How can one binding surface satisfy positive charges, negative charges and exposed aromatic rings at once? This largely helical site, on a helix-turn-helix type 11 domain-containing protein from Bacteroidota, presents all three. The binder is an antibody Fv with a heavy chain (HC) and a light chain (LC), each numbered sequentially. Residues without a chain label belong to the target.

Target sequence: MDELKPLDIAHRFIRRLHCESTGTRGELARHLGITPAWVNTYKNKIEELYKVNIQYCRKRETYFVSEDDRKKLPPPYLE

Starting design: VH: EVQLQQSGPELEKPGASVKISCMASGYTFTNYRMNWVKQSNGKSLEWIGNIYPGNDFKRYNQKFKDKATLTVDKSSSTAYMQLKSLTSEDSAVYYCARFVVLNFGGIDFAYWGQGTSVTVSS VL: DIVMTQSPATLSVTPGDRVSLSCRASQSDDIDVHWYQQKSHESPRLLIKYGESADIPSRFSGSGSGSDFTLSINSVEPEDVGVYYCQNDDSNSTTFGSGTKLEIK

Folding the sequences together gives this model.
């Protein structure tokens, strides 16, 4: 159970990246059931795994990736 | 014990290139990003960029993207930074560093190399 | 870019004094701040991670949230002379404050 939780959290983060609808770090943390510091950890692990840059748009209050980087991420509902 | 051992001082002329090494020991080199930091005038600290040795993924501060090139040699657990087209503004102490990171095993501490002085004579 | 503003630039104290060093981030919600000490002719040394003391002398403590952060030394010792830096690090964008020099009168 606990070993599958990190994969589930990462996939839920990626799903929201595809939609460009994560919210602020604090809002995303609450949605994912983790602390804000853990959001940074998951961000780093996704970036390292897929070689993408996850950026934050303050105006839109969302994390996002470039169009080119989005192609490197798994599909939003792929297991 | 975590240690980052950097190469020795460099004295160069304008227009030259220099390559600084940083040999890591005491931890799994491929599991942590290696950062590079410039210290000017003995005080100002600027982040240059980092590299993830596990897959060679690199990130640069925009200010330094045309100045610095980061590489690693996994077999020797050594990170490198090359500075090109040197000017007097590149005269500084350069550090390699592993920054604080929160991992599943807890918070991993930061460690810095001893610094490498680069002097560019005018 | 996030600017980390440190104050004061220089702090002259007597051993035994209680001091506070300030670090302010220009933007960002939920800033994570780390503190370093750099003694003369040495590399920076981690003092405070995520605003909490660990594996350092108990006289050092960190506090703050949002955009305002403080490093406190409750009884300065002569070996504490050096420059103190705050750092915001999310591995995408790392910025350091300009430093506070701590010196003994």
């Amino acid at each position: 159970m606990d070993e599958l939780k990190p994969l589930d959290i990462a996939h839920r983060f990626i799903r929201r990246l595809h939609c460009e609808s994560t919210g602020t770090r604090g809002e995303l943390a609450r949605h994912l059931g983790i602390t804000p510091a853990w959001v940074n950890t998951y961000k780093n692990k996704i970036e390292e795994l897929y070689k993408v840059n996850i950026q934050y748009c303050r105006k839109r209050e969302t994390y996002f990736v470039s169009e080119d980087d989005r192609k490197k991420l798994p599909p939003p509902y792929l297991e | 014990e975590v240690q980052l051992q950097q190469s020795g001082p460099e004295l160069e002329k304008p227009g030259a290139s220099v390559k600084i090494s940083c040999m890591a020991s005491g931890y799994t080199f491929t599991n942590y990003r290696m950062n590079w930091v410039k210290q000017s005038n003995g005080k100002s600290l600027e982040w240059i960029g980092n590299i993830y040795p596990g897959n060679d993924f690199k990130r640069y501060n925009q200010k330094f993207k045309d100045k610095a090139t980061l590489t690693v040699d996994k077999s020797s657990s050594t990170a490198y930074m090359q500075l090109k087209s040197l000017t007097s503004e590149d005269s500084a102490v350069y550090y390699c560093a592993r920054f604080v990171v929160l991992n599943f095993g807890g918070i991993d501490f930061a460690y810095w190399g001893q610094g490498t002085s680069v002097t560019v004579s005018s | 870019d996030i600017v980390m503003t440190q104050s004061p630039a220089t702090l002259s104290v007597t051993p035994g004094d209680r001091v506070s060093l300030s670090c302010r981030a220009s933007q960002s919600d939920d800033i994570d701040v780390h503190w370093y000490q750099q003694k003369s002719h040495e590399s920076p040394r981690l003092l405070i991670k995520y605003g909490e003391s660990a594996d350092i002398p108990s006289r050092f403590s960190g506090s703050g949230s949002g955009s305002d952060f403080t490093l406190s030394i409750n009884s300065v010792e002569p070996e504490d002379v050096g420059v103190y830096y705050c750092q915001n690090d999310d591995s995408n964008s790392t910025t350091f404050g300009s430093g506070t020099k701590l010196e003994i009168k």

All structures and outcomes here are computed predictions, untested by experiment.

Initially, HC R33 and HC R59 meet an acidic patch at E47 and E48, the CDR-H3 loop lies against W38 and its neighbours, and LC D32 pairs with R25. Each round makes replacements in the template, the best design so far.

## Round 1

Problem: What does LC S28T/S91L do to binding?

Solution: It greatly weakens predicted binding. LC S28 in CDR-L1 has no stable contact, while LC S91 in CDR-L3 grazes K43. The variant cannot be placed reliably. Leucine may crowd a polar spot, but neither replacement is tested alone.

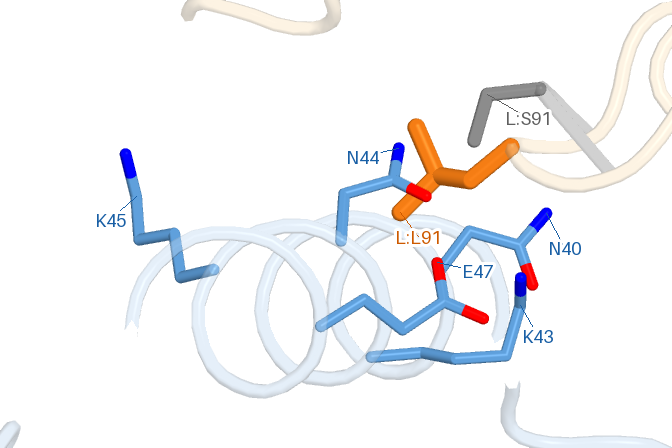
LC S91L is overlaid on the earlier pose near N40, K43 and N44, with the old side chain gray, the new one orange and target residues blue. The close-ups each come from a single predicted structure, whose polar contacts are dashed; the text goes by what most predictions agree on, which may be fewer bonds.

## Round 2

Problem: Is the HC N103M version a better binder than the template?

Solution: No, it is predicted to be poorer. HC N103 in CDR-H3 hydrogen-bonds to K45. Methionine lacks the amide oxygen that suits a lysine, which may explain why no dependable pose emerges.

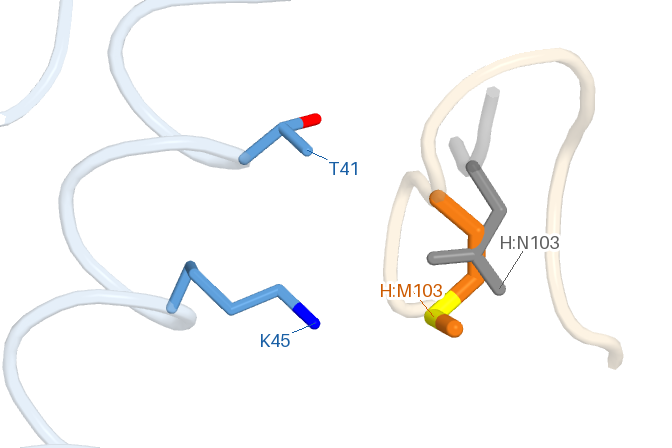
HC N103M is shown with T41 and K45.

## Round 3

Problem: Does LC D30N improve affinity?

Solution: No, predicted affinity drops sharply. LC D30 in CDR-L1 hydrogen-bonds to R25 through its own backbone, bonds to the backbone of G26 and rests against P36. Asparagine keeps the shape but removes a charge near R25, a possible cause that the variant's uncertain pose cannot confirm.

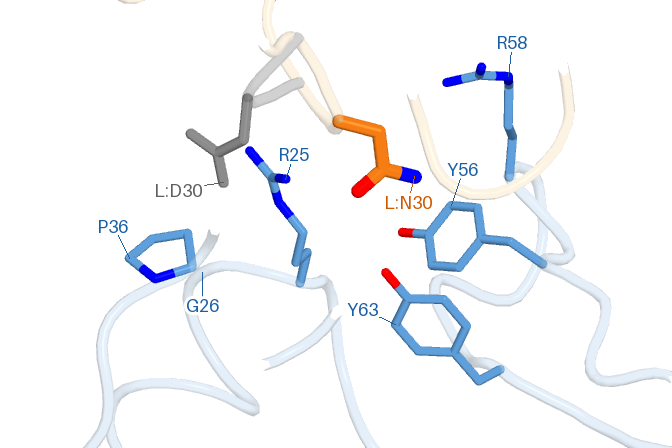
LC D30N appears with R25, G26 and P36.

## Round 4

Problem: How would HC V101T with LC D29E change the interaction?

Solution: It is expected to weaken it greatly. HC V101 in CDR-H3 has no lasting contact, and LC D29 only brushes T24 and R58. One replacement adds a hydroxyl and the other lengthens an acid, but these sparse contacts do not explain the loss of a reliable pose.

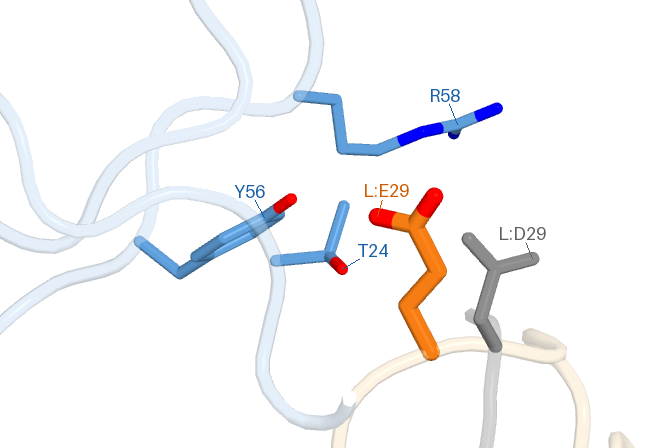
LC D29E is shown with T24, Y56 and R58.

## Round 5

Problem: Is LC D30S a downgrade from the template?

Solution: Yes, a large predicted downgrade, with no trustworthy placement. Serine is shorter than aspartate and, like asparagine, neutral. Together, these results suggest that this template relies on the carboxylate near R25 and G26.

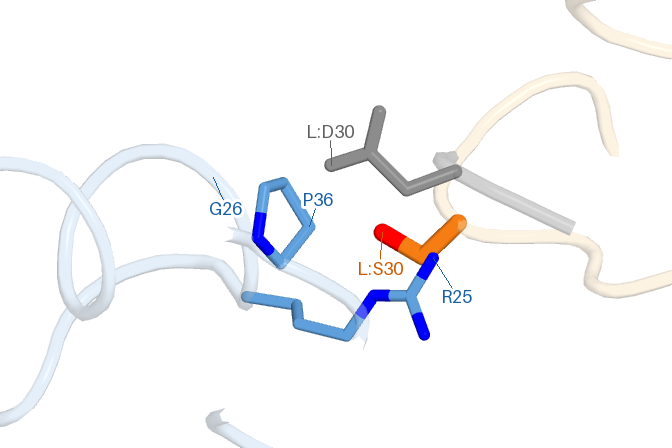
LC D30S is overlaid on the earlier pose beside R25, G26 and P36.

## Round 6

Problem: What does LC D30N/S53T do to binding?

Solution: It severely weakens modelled binding and leaves the pose unresolved. LC S53 in CDR-L2 has no regular target partner, and giving it a methyl group fails to offset the loss of aspartate near R25. The starting design remains the template.

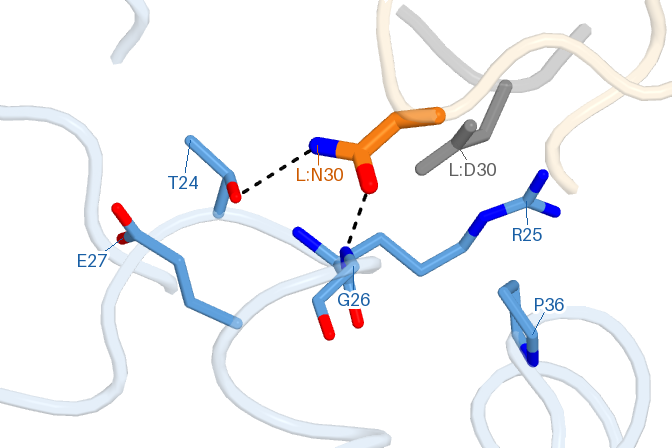
LC D30N appears among T24, R25, G26, E27 and P36.

## Round 7

Problem: Is the LC Q27W version a better binder than the template?

Solution: Yes, it is predicted to bind better and becomes the template. In CDR-L1, LC Q27 only skims R58, whereas tryptophan lies against both Y56 and R58. Its broad ring plausibly suits an aromatic neighbour and arginine's flat, charged group. Elsewhere, HC R33 gains contact with N44, and HC R59 settles against E47.

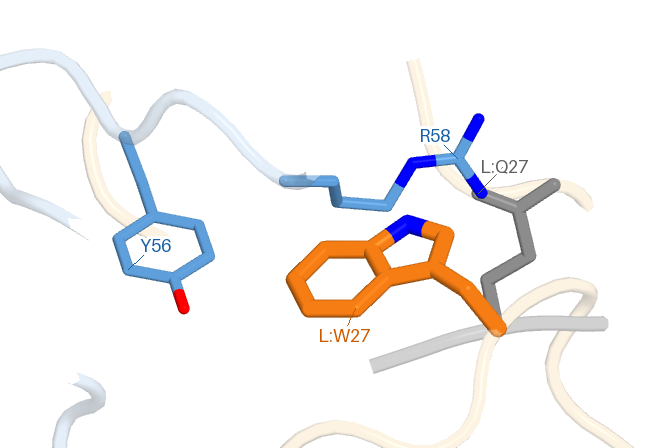
LC Q27W is shown with Y56 and R58.

## Round 8

Problem: Does LC D29K improve affinity?

Solution: No, computed affinity drops. In this template, LC D29 touches and hydrogen-bonds to Y56. Lysine instead forms a salt bridge with E61, and LC N92 gains a hydrogen bond to K43, but LC W27 leaves Y56 and HC R33 leaves N44. The new charge pair apparently cannot repay those losses.

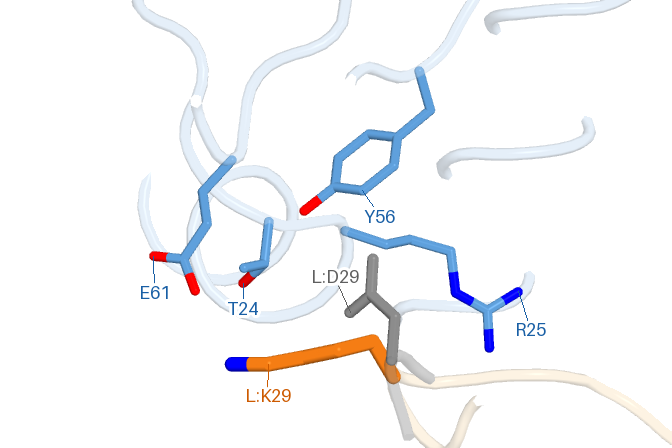
LC D29K appears with T24, R25, Y56 and E61.

## Round 9

Problem: How would HC L102Q with LC S91R change the interaction?

Solution: It is expected to weaken it. At HC 102, polar glutamine keeps the A37 contact and backbone bond to T41 but loses leucine's contact with W38. At LC 91, arginine trades K43 for Y56 and Y63, bringing positive charge close to R58. Packing around E47 and E48 also loosens. Either replacement could be responsible.

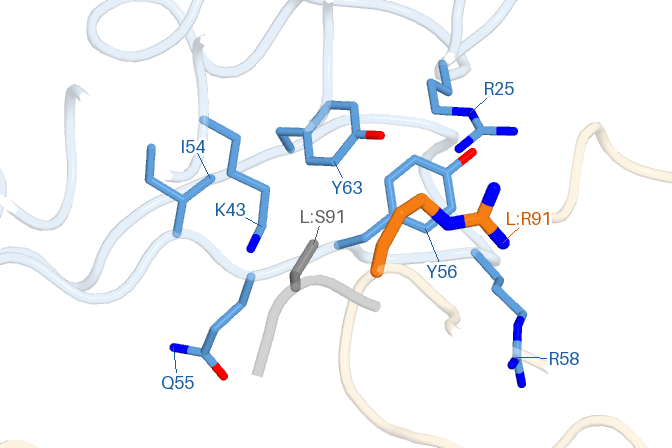
LC S91R is shown with K43, Y56, R58 and Y63.

## Round 10

Problem: Is LC W27Q/D30E a downgrade?

Solution: Yes, a predicted downgrade. Glutamate at LC 30 lies against R25 and Y56 in place of a backbone bond to R25. Glutamine at LC 27 gives up the ring's hold on Y56 and R58, and the HC contacts gained in round 7 disappear. Losing tryptophan probably contributes, while glutamate's own effect is unknown.

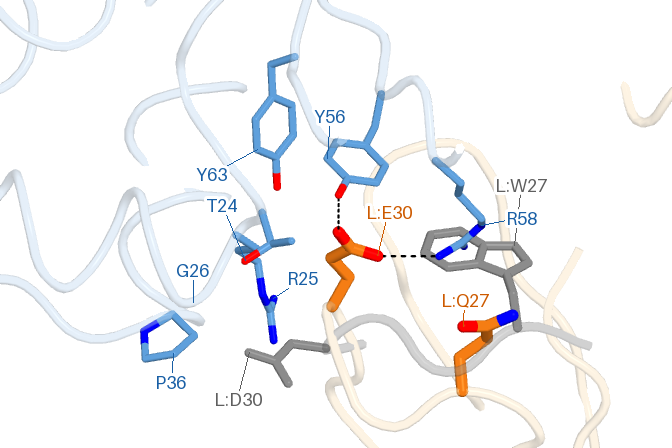
LC W27Q/D30E appears with R25, Y56 and R58.

## Round 11

Problem: What does HC F109D with LC D30N do to binding?

Solution: It strengthens predicted binding, and both replacements are kept. LC 30 exchanges its backbone bond to R25 for packing there and a hydrogen bond to Y63. HC 109 in CDR-H3 has no stable target contact before or after. Asparagine hurts in round 3, so its surroundings, now including LC W27 and HC D109, seem to matter. Neither replacement can take sole credit.

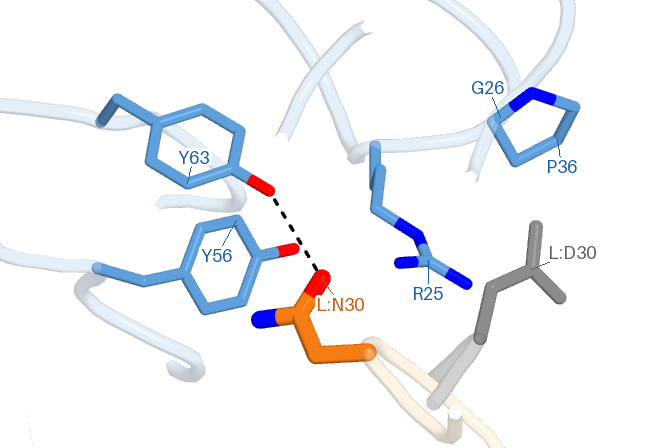
LC D30N is shown with R25, Y56 and Y63.

## Round 12

Problem: Is the LC D29E/T94Y version a better binder than the template?

Solution: Yes, it is predicted to be better, and the pair carries forward. LC D29 now only grazes its target neighbours, while the longer glutamate rests against T24, despite approaching the like-charged E61. LC 94 in CDR-L3 has no consistent contact in either form. LC N30 gains a bond to the backbone of R25, and HC F57 reaches E47. A subtle repositioning may help, though the two effects cannot be separated.

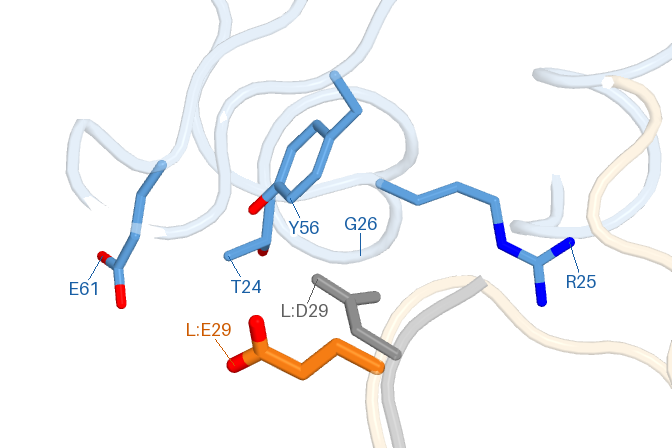
LC D29E appears with T24, Y56 and E61.

## Round 13

Problem: Does HC F57E improve affinity?

Solution: No, predicted affinity falls steeply. The ring of HC F57 in CDR-H2 covers E47, V52 and N53, and glutamate holds none of them. HC R33 also loses its salt bridges to E47 and E48, and HC R59 its bond to N53. Swapping a ring for an acid beside an acidic patch probably unseats this region.

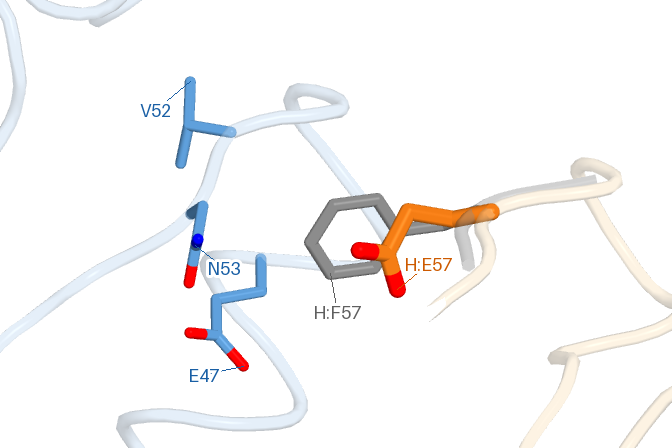
HC F57E is shown with E47, V52 and N53.

## Round 14

Problem: How would HC Y52R with LC S91Q change the interaction?

Solution: It is expected to weaken it greatly. Arginine at HC 52 retains tyrosine's contact with E48 and adds a salt bridge. However, LC S91 sits against N40 and hydrogen-bonds to K43, whereas glutamine merely brushes them, and LC N30 loses its hold on R25. Extra bulk at LC 91 is a plausible but unproven cause.

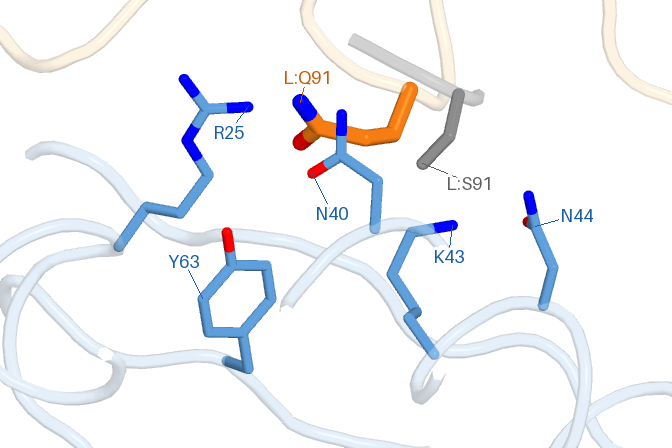
LC S91Q appears with R25, N40, K43 and Y63.

## Round 15

Problem: Is LC D32E a downgrade?

Solution: No, the prediction is essentially a lateral move, and the template stays. Either acid at this CDR-L1 position forms the salt bridge with R25. Glutamate trades a hydrogen bond to N40 for contact with A37, suggesting that charge matters more than length here.

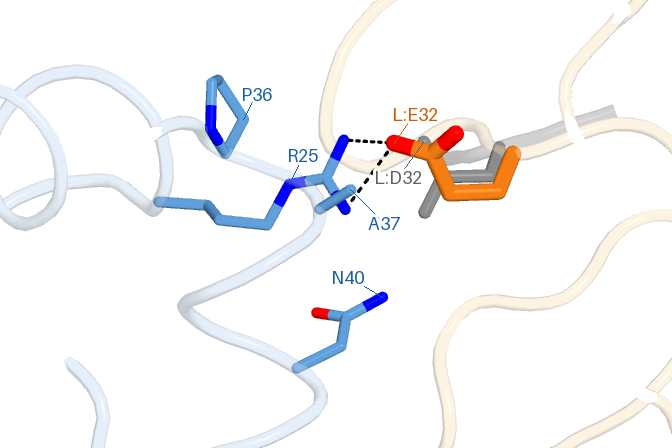
LC D32E is shown with R25, A37 and N40.

## Round 16

Problem: What does HC F104V with LC D32G do to binding?

Solution: It greatly weakens predicted binding, leaving no credible pose. HC F104 in CDR-H3 nestles among P6, W38, Y42 and K45, a surface valine is probably too small to span. Glycine removes the side chain linking LC 32 to R25 and N40. Either loss, or both, could explain the result.

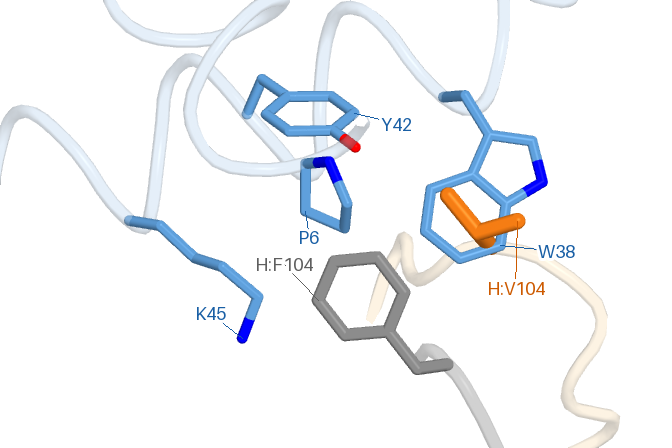
HC F104V is overlaid on the earlier pose among P6, W38, Y42 and K45.

## Round 17

Problem: Is the HC Y52E/F104L version a better binder than the template?

Solution: No, it is predicted to be far poorer. Leucine at HC 104 keeps only W38 among the ring's partners. Glutamate at HC 52 still touches E48 but puts negative charge near E47. HC R33 and HC R59 gain contacts, while HC F57 loses E47 and LC I31 loses its backbone bond to R25. Repulsion and reduced packing may both contribute.

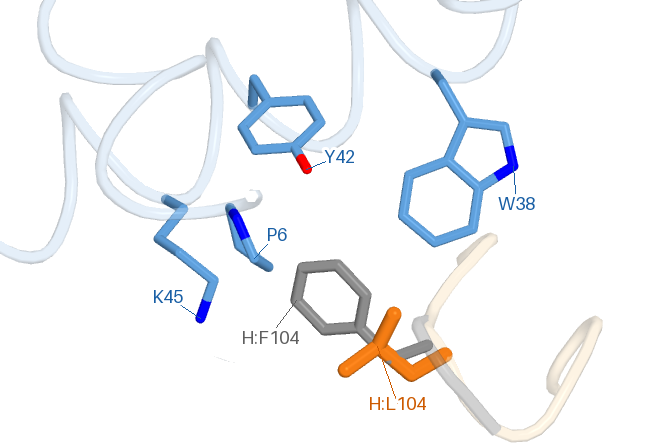
HC F104L appears with P6, W38, Y42 and K45.

## Round 18

Problem: Does LC N30D improve affinity?

Solution: No, predicted affinity is steady, so asparagine stays. LC N30 bonds to the backbone of R25 and lies against R25 and Y56, whereas aspartate only skims them. Attraction to R25 may offset the looser fit. The tie cautions against crediting round 11 to asparagine alone.

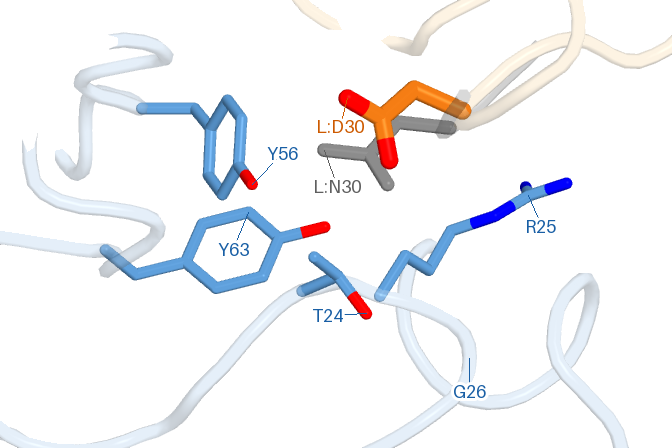
LC N30D is shown with R25, Y56 and Y63.

## The resulting design

The best design is the template from round 12, carrying HC F109D and LC Q27W/D29E/D30N/T94Y. It is predicted to bind far better than the start, with moderate confidence in its modelled interface.

Final sequence: VH: EVQLQQSGPELEKPGASVKISCMASGYTFTNYRMNWVKQSNGKSLEWIGNIYPGNDFKRYNQKFKDKATLTVDKSSSTAYMQLKSLTSEDSAVYYCARFVVLNFGGIDDAYWGQGTSVTVSS VL: DIVMTQSPATLSVTPGDRVSLSCRASWSENIDVHWYQQKSHESPRLLIKYGESADIPSRFSGSGSGSDFTLSINSVEPEDVGVYYCQNDDSNSYTFGSGTKLEIK

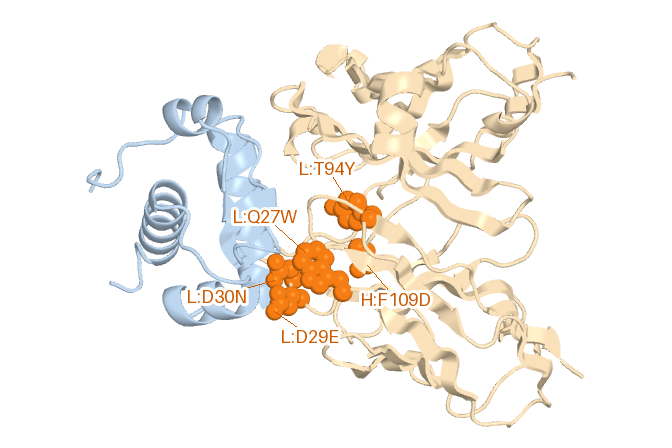
The whole final complex shows the target in pale blue, the binder in pale orange and side chains that differ from the start as orange spheres.

At the acidic patch of E47 and E48, the predictions favor arginines at HC 33 and HC 59, flanked by aromatic rings at HC 52 and HC 57. Around W38 they favor hydrophobic HC L102 and HC F104, although these are only changed alongside other positions. Between them, asparagine fares better than methionine at HC 103.

On the light chain, they favor tryptophan at LC 27 against R58, either acid at LC 32 facing R25, and a small serine at LC 91 beside N40 and K43. LC 30 depends on context: aspartate is preferred initially, but asparagine does equally well in the final setting. LC E29, LC Y94 and HC D109 belong to favorable pairs, with their individual worth unknown.

The predictions argue against adding acids beside E47 and E48, shrinking HC F104, enlarging LC S91 or placing lysine at LC 29. A new salt bridge does not appear to pay when existing packing and hydrogen bonds are lost with it.